Client: My target is a thioredoxin family protein from a Planctomycetales bacterium: MRTLVLLSIAFATQLASAAEPALIGNNIAWRAEYDSAYREMQAEQRPMLVYIKSDACLYCRRMESTYNDPTVVNEVRGRFVPTVINSTTNPALARKLGARVYPTTVIISADGNIVDAIPGYLTADQFHARLRTAKTR

My starting nanobody, numbered sequentially rather than by an antibody scheme, is: QVQLVESGGGLVQAGGSLRLSCAASGITDNNFIMAWYRQDPGKQRALVARIIGDVITDYDDSVKGRFTISRDNAKNTVHLQMNSLKPEDTAVYYCNAEPLFRGRDYWGQGTQVTVSS

Here is the predicted structure of the unmutated complex.
């Protein structure tokens, strides 16, 4: 059991060799690349959840606490392909997805449509309620 | 294979209205961000309005409250309703399709809007 757990953890950390934000926590498997997450969305027919942050983001620490809430974690892992975009390093993609403030969460349906854009910080209860009502198709 | 054809441009008096239409062919789903740009002679094309998916619209400040972008997915058309037109709205208006995933933008040929004082 410890060898299987170590292999699973090592396998997950080896596969996530890209520079993931270590400050988001480890409860959601954030995909490092938007294009890979988009292809995964298409292949698995699951919607994407896109967390858009910046280096100068005052409320991103609070939003990352929301993303680590167990109820939010369970909803995201159960329903979405999660990915993160840092607008400081990729401002063009952040703008393309409609982000005007940070943090912003964007929901892309399995059909490839942007169906929600959630500007700013939400508490775990508020965010979970918003996720439950998101159009996924 | 994506083609965009604009219509609805023309000459109108200040204070009047026009409705631009963009017929899109070769688009099989809602994977494109649709937009209207306009271009004055000798200048770069500038964003007027865009519609992202079914929920997000974005407008240049100079047209907010006067222009409305809308999308008819059944007909693969995008419209720009232009009300309270001003002489400074005179430009060539272009329809644009930007893919949400990797790919190139598509542009229409443009339609002239002329607003007389």
């Amino acid at each position: 059991m410890r060898t299987l757990v170590l292999l699973s953890i090592a396998f997950a950390t080896q596969l996530a060799s890209a520079a993931e934000p270590a400050l988001i926590g480890n409860n959601i498997a954030w995909r490092a690349e938007y294009d890979s997450a988009y292809r995964e969305m298409q292949a698995e027919q699951r919607p994407m959840l896109v967390y858009i942050k910046s280096d100068a983001c005052l409320y991103c620490r609070r939003m990352e606490s929301t993303y680590n809430d167990p109820t939010v974690v369970n909803e995201v892992r159960g329903r979405f392909v999660p990915t993160v975009i840092n607008s400081t390093t990729n401002p063009a993609l952040a703008r393309k997805l409609g982000a005007r403030v940070y943090p912003t969460t964007v929901i892309i349906s399995a059909d490839g449509n942007i169906v929600d854009a959630i500007p700013g910080y939400l508490t775990a209860d508020q965010f979970h309620a918003r996720l439950r009502t998101a159009k996924t198709r | 294979q994506v083609q965009l054809v604009e219509s609805g441009g023309g000459l109108v008096q200040a204070g009047g209205s026009l409705r631009l239409s963009c017929a899109a062919s070769g688009i099989t789903d809602n994977n494109f961000i649709m937009a209207w740009y306009r271009q004055d002679p000798g200048k770069q094309r500038a964003l007027v309005a865009r519609i992202i998916g079914d929920v997000i619209t974005d407008y240049d400040d100079s047209v907010k409250g006067r222009f409305t972008i809308s999308r008819d997915n059944a007909k693969n058309t995008v419209h720009l309703q232009m009300n309270s037109l001003k002489p400074e709205d005179t430009a060539v208006y272009y329809c644009n399709a930007e893919p949400l995933f990797r790919g190139r933008d598509y542009w229409g040929q443009g339609t002239q809007v002329t607003v007389s004082s």

How does it sit?

Consultant: All structures and binding effects here are computed estimates, untested by experiment. The binder's CDR3 lies against the target helices carrying Tyr34, Asp35, Tyr38, Arg39 and Lys96. CDR2 covers a loop and strand around target Ile114 to Ala117, and its Asp58 forms a salt bridge with target Arg100. In CDR1, Ile33 touches target Lys96.

Client: Is Asp29Ile + Asn31Thr + Asp58Glu neutral for binding?

Consultant: No, it's predicted to be beneficial, and becomes the parent sequence. Thr31 settles against target Gly112, which Asn31 only grazed. Glu58 keeps the bridge to target Arg100, and position 29 still has no lasting contact. Binder Asp54 gains hydrogen bonds to target Asn113 and Ile114, though Arg50 and Leu100 each lose one. No single change can be credited.

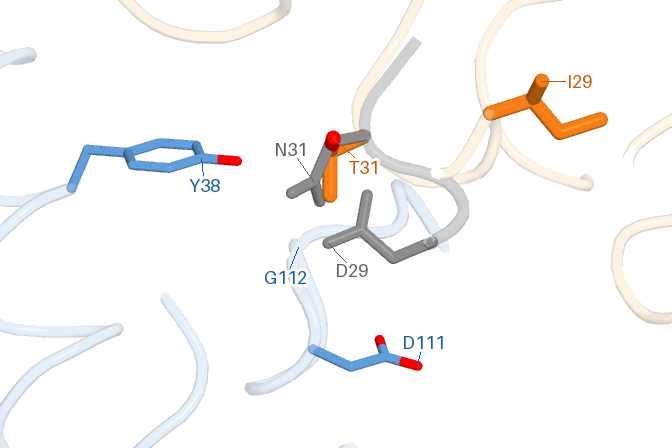
Asn31Thr and Asp29Ile with target Tyr38, Asp111 and Gly112; old side chains are gray, new ones orange and target residues blue. Each close-up shows one of several predicted models, with close polar atoms joined by dashes; the discussion ignores those that don't recur across predictions.

Client: Gain, loss or no change from Asn30Arg?

Consultant: No predicted change, so the parent stays. Arginine keeps this CDR1 position against target Asn113 and adds a salt bridge to Asp111. Exposed charge pairs compete with water, which may explain the lack of benefit.

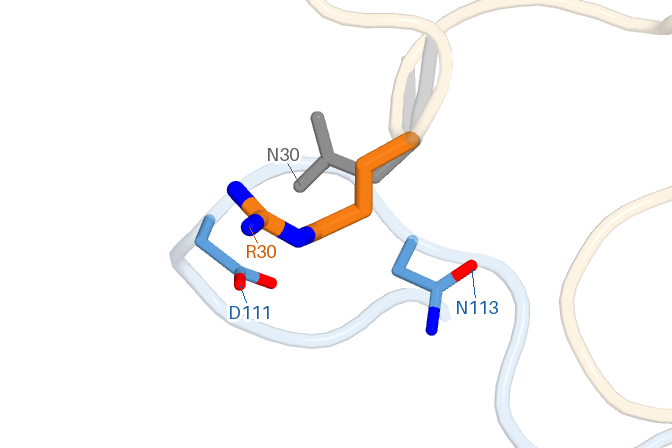
Asn30Arg with target Asp111 and Asn113.

Client: Does Gly53Arg + Val55Ile weaken the interaction?

Consultant: Yes, severely, in the prediction, and no reliable pose emerges. In the parent's CDR2, Gly53 skims target Asn113 and Ile114, while Val55 rests on Val115 and Asp116. Added bulk may crowd this edge, but either change could be responsible.

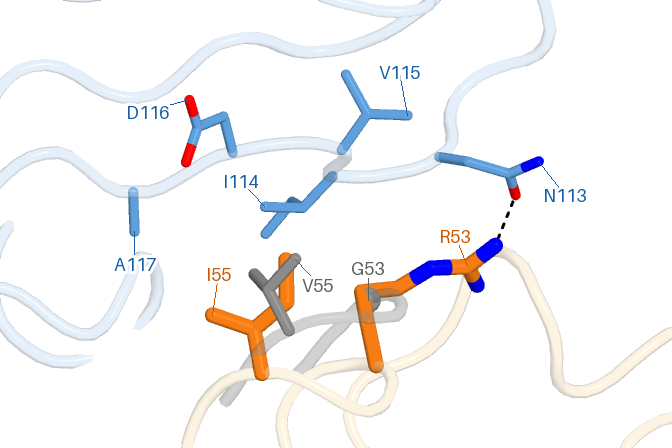
Gly53Arg and Val55Ile with target Asn113 through Ala117.

Client: Should Glu98Lys + Phe101Tyr go into affinity maturation?

Consultant: No; it's expected to undermine binding badly, and its placement is uncertain. Binder Glu98 lies against target Lys96, so reversing its charge could cause repulsion. Phe101 sits on target Asp35, Tyr38 and Arg39, where an extra hydroxyl might not fit.

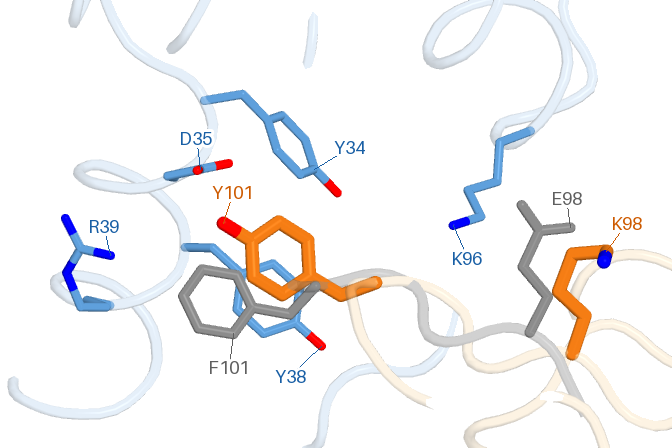
Glu98Lys and Phe101Tyr with target Asp35, Tyr38, Arg39 and Lys96.

Client: Is Ile33Val a neutral change?

Consultant: No, it's modelled as beneficial, and joins the parent sequence. Ile33 presses on target Lys96, whereas the shorter valine only brushes it. The contacts don't explain the gain, though slight crowding may be relieved.

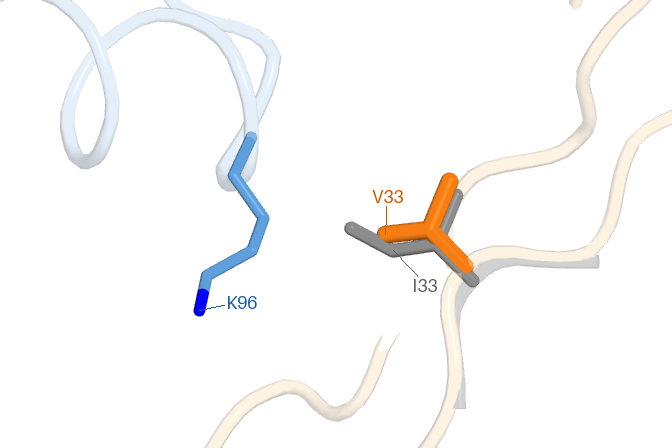
Ile33Val with target Lys96.

Client: Gain, loss or no change from Ile52Glu?

Consultant: A large predicted loss, with no dependable pose. The parent's Ile52, in CDR2, nestles against target Leu97. Glutamate probably pays heavily for shedding water beside that hydrophobic residue.

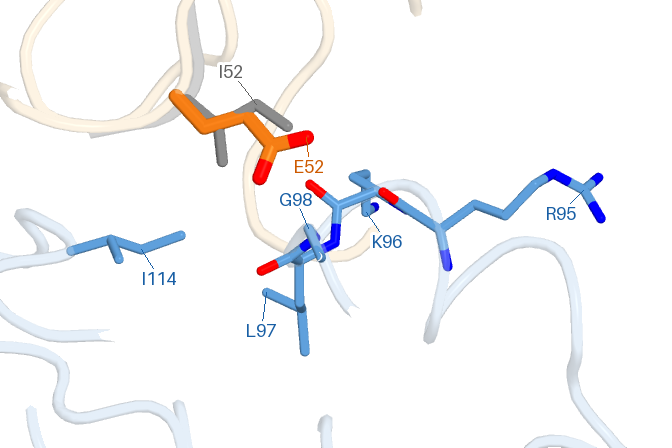
Ile52Glu, overlaid on the parent's pose, with target Lys96, Leu97, Gly98 and Ile114.

Client: Does Glu58Asp + Pro99Asp + Arg102His weaken the interaction?

Consultant: Yes, the modelled interaction is far weaker. Asp58 still pairs with target Arg100, and Asp99 keeps the backbone hydrogen bond to target Lys96. His102, however, loses arginine's salt bridge to target Asp35. That could matter, as could losing proline's rigidity in CDR3.

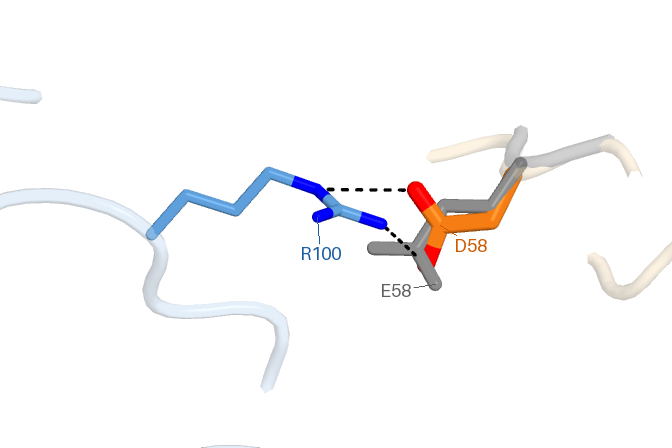
Glu58Asp with target Arg100.

Client: Should Thr31Pro + Ile56His go into affinity maturation?

Consultant: Yes; it's predicted to boost binding, so this variant becomes the parent sequence. Pro31 stays on target Gly112 and may stiffen CDR1. His56 trades isoleucine's contacts with target Gly98 and Ala117 for packing and a hydrogen bond with Arg100. Binder Asn30 also gains a hydrogen bond to target Asp111.

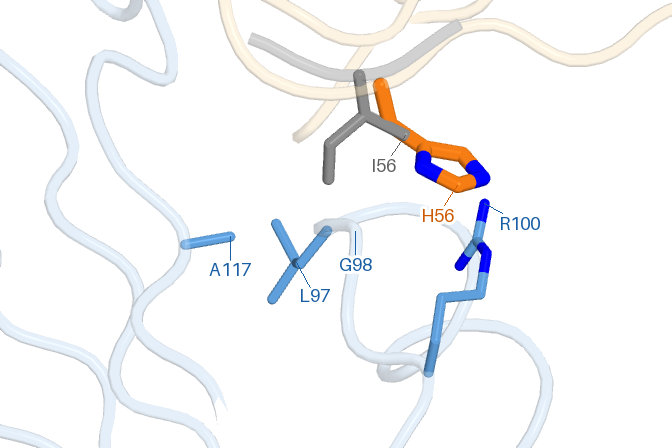
Ile56His with target Gly98, Arg100 and Ala117.

Client: Is Pro31Lys neutral?

Consultant: No, it's predicted to be strongly detrimental. Lysine only grazes target Asp111 and Gly112, with no salt bridge, and neighboring binder Asn30 loses its packing on Asp111. A compact residue seems to fit this target loop better.

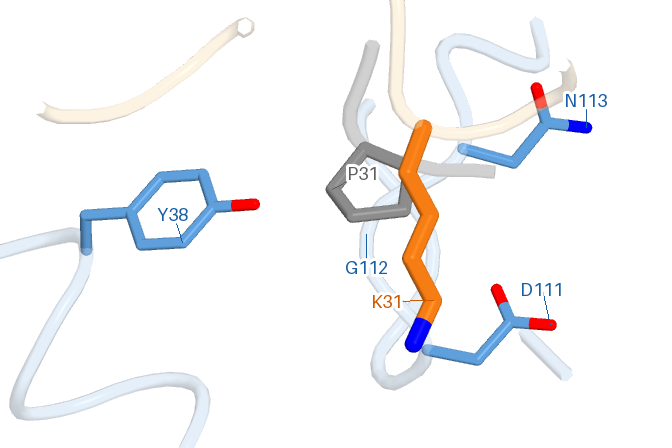
Pro31Lys with target Asp111, Gly112 and Asn113.

Client: Gain, loss or no change from His56Phe + Leu100Trp?

Consultant: A predicted loss. Phe56 touches target Arg100 but cannot make histidine's hydrogen bond. Like leucine, binder Trp100 contacts target Tyr34 and Ile114, and it also reaches Lys96, Leu97, Gly112 and Asn113. Meanwhile binder Phe101 slips off target Asp35 and Arg39, so the bulky ring may be displacing its neighbor.

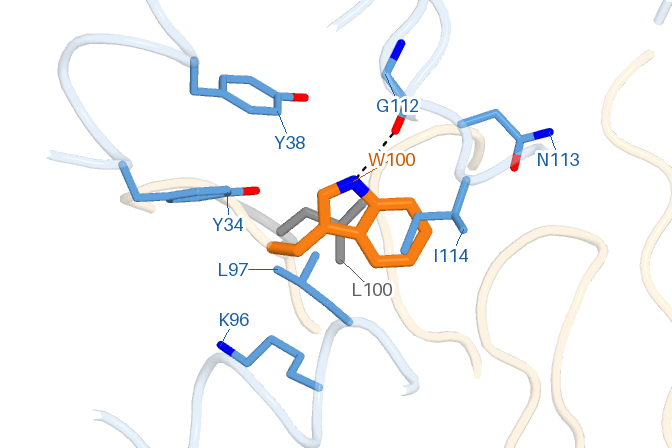
Leu100Trp with target Tyr34, Lys96, Leu97, Gly112 and Ile114.

Client: Does Asn30Arg weaken the interaction in this parent?

Consultant: Yes, here the prediction is weaker binding. Arginine again bridges to target Asp111, but now replaces an asparagine that hydrogen-bonds to it. Binder framework residue Asn73 also loses its hydrogen bond to target Asn113. The same change apparently costs more when there are established bonds to disturb.

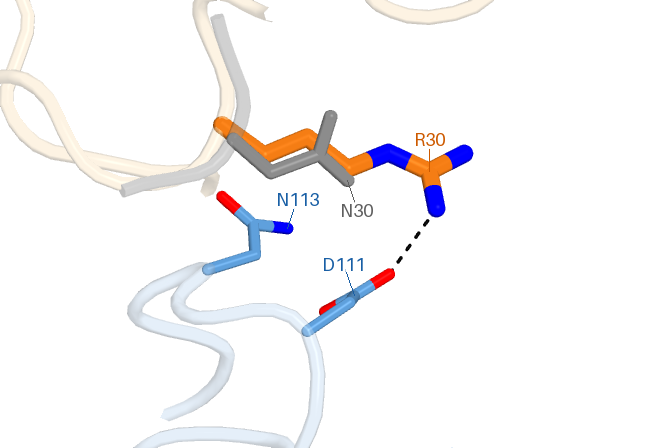
Asn30Arg with target Asp111 and Asn113.

Client: Should His56Ile go into affinity maturation?

Consultant: Optional; predicted binding is about the same, and the parent keeps histidine. Isoleucine gives up the hydrogen bond to target Arg100 and returns to Gly98 and Ala117. Since this reversal costs little, Pro31 probably supplied most of that pair's earlier gain.

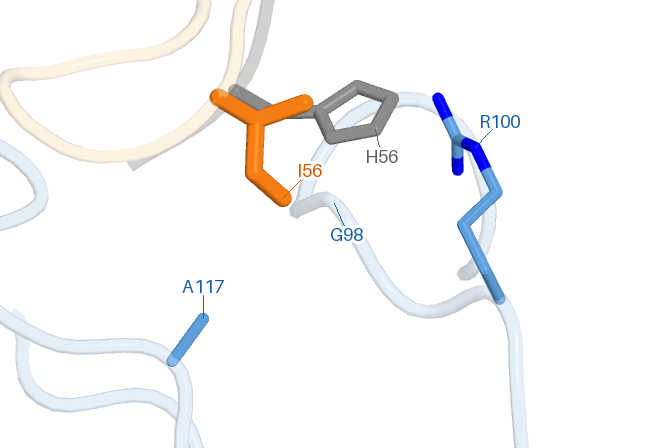
His56Ile with target Gly98, Arg100 and Ala117.

Client: Is Asn30Arg + Pro31Ile + Pro99Asn neutral?

Consultant: No, it's computed to be very detrimental, with no trustworthy pose. It replaces the binder residues facing target Asp111 and Gly112, plus the proline whose backbone bonds to target Lys96. Losing both prolines may loosen CDR1 and CDR3, though the individual effects can't be separated.

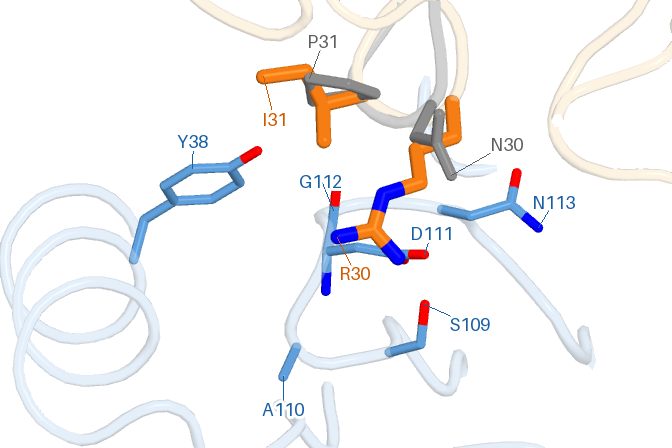
Asn30Arg and Pro31Ile, overlaid on the parent's pose, with target Asp111, Gly112 and Asn113.

Client: Gain, loss or no change from Glu98Met + Arg102Lys?

Consultant: No change is expected, so the parent stands. Met98 lies against target Lys96 as glutamate does. Lys102 hardly reaches target Asp35, losing the salt bridge but also arginine's closeness to the like-charged target Arg39. Neither Glu98's charge nor that bridge appears essential.

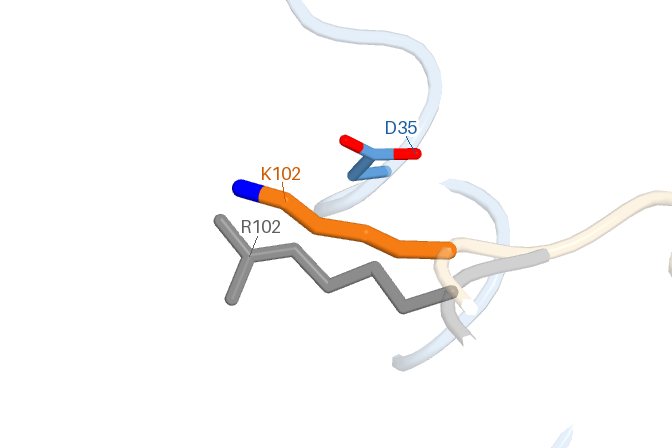
Arg102Lys with target Asp35.

Client: Does Asn30Asp + Asp54Asn + Glu58Pro weaken the interaction?

Consultant: Yes, greatly, by prediction, and the pose is unresolved. Asp30 would bring a negative charge up to target Asp111. Asn54 alters the side chain that hydrogen-bonds to target Asn113. Pro58 cannot keep glutamate's salt bridges to target Arg95 and Arg100, and may distort the binder's backbone. Any of these could contribute.

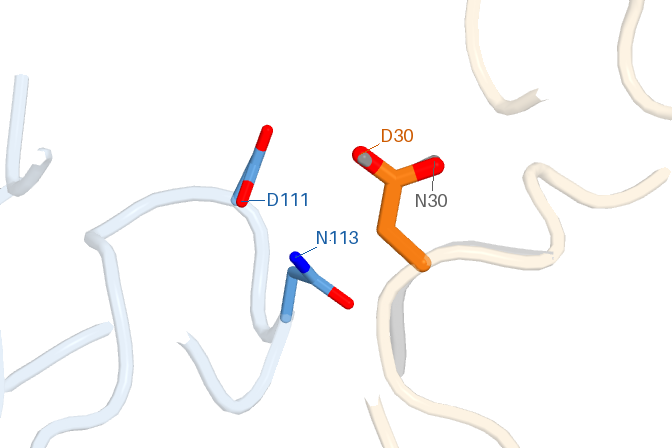
Asn30Asp, overlaid on the parent's pose, with target Asp111 and Asn113.

Client: Which design comes out best?

Consultant: The one carrying Asp29Ile + Asn31Pro + Ile33Val + Ile56His + Asp58Glu. It has a confidently modelled interface and is predicted to bind far better than the start: QVQLVESGGGLVQAGGSLRLSCAASGITINPFVMAWYRQDPGKQRALVARIIGDVHTEYDDSVKGRFTISRDNAKNTVHLQMNSLKPEDTAVYYCNAEPLFRGRDYWGQGTQVTVSS

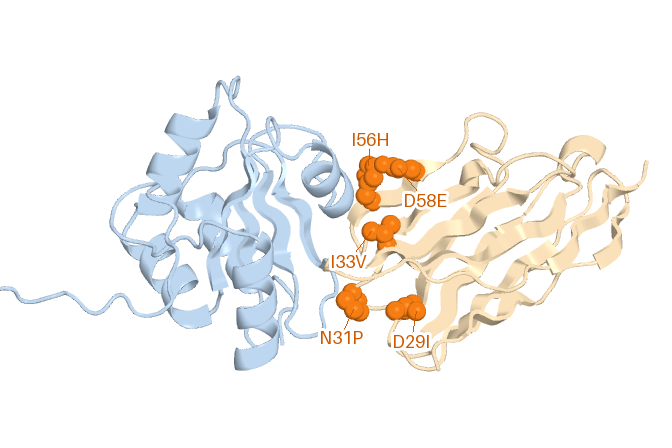
The final complex, with the target pale blue, the binder pale orange and side chains that differ from the start as orange spheres.

Client: What does this target want from a binder?

Consultant: Along the target's Asp111 to Ile114 loop, the predictions favor compact partners: Asn30 for hydrogen bonding, Pro31 against Gly112, and Asp54 bonding to Asn113 and the Ile114 backbone. Near target Lys96, they favor a small Val33 and a hydrophobic Ile52. The best design meets target Arg95 and Arg100 with an acidic Glu58, while binder position 56 accepts histidine or isoleucine.

In CDR3, they support keeping Pro99, Leu100 and the aromatic Phe101 against the target helices, though these were only changed in combinations. Binder positions 98 and 102 have some latitude.

They argue against glutamate at binder position 52, long positive side chains at 30 and 31 and, less certainly, extra bulk at 53, 55 or 100 and like charges facing target Lys96 or Asp111.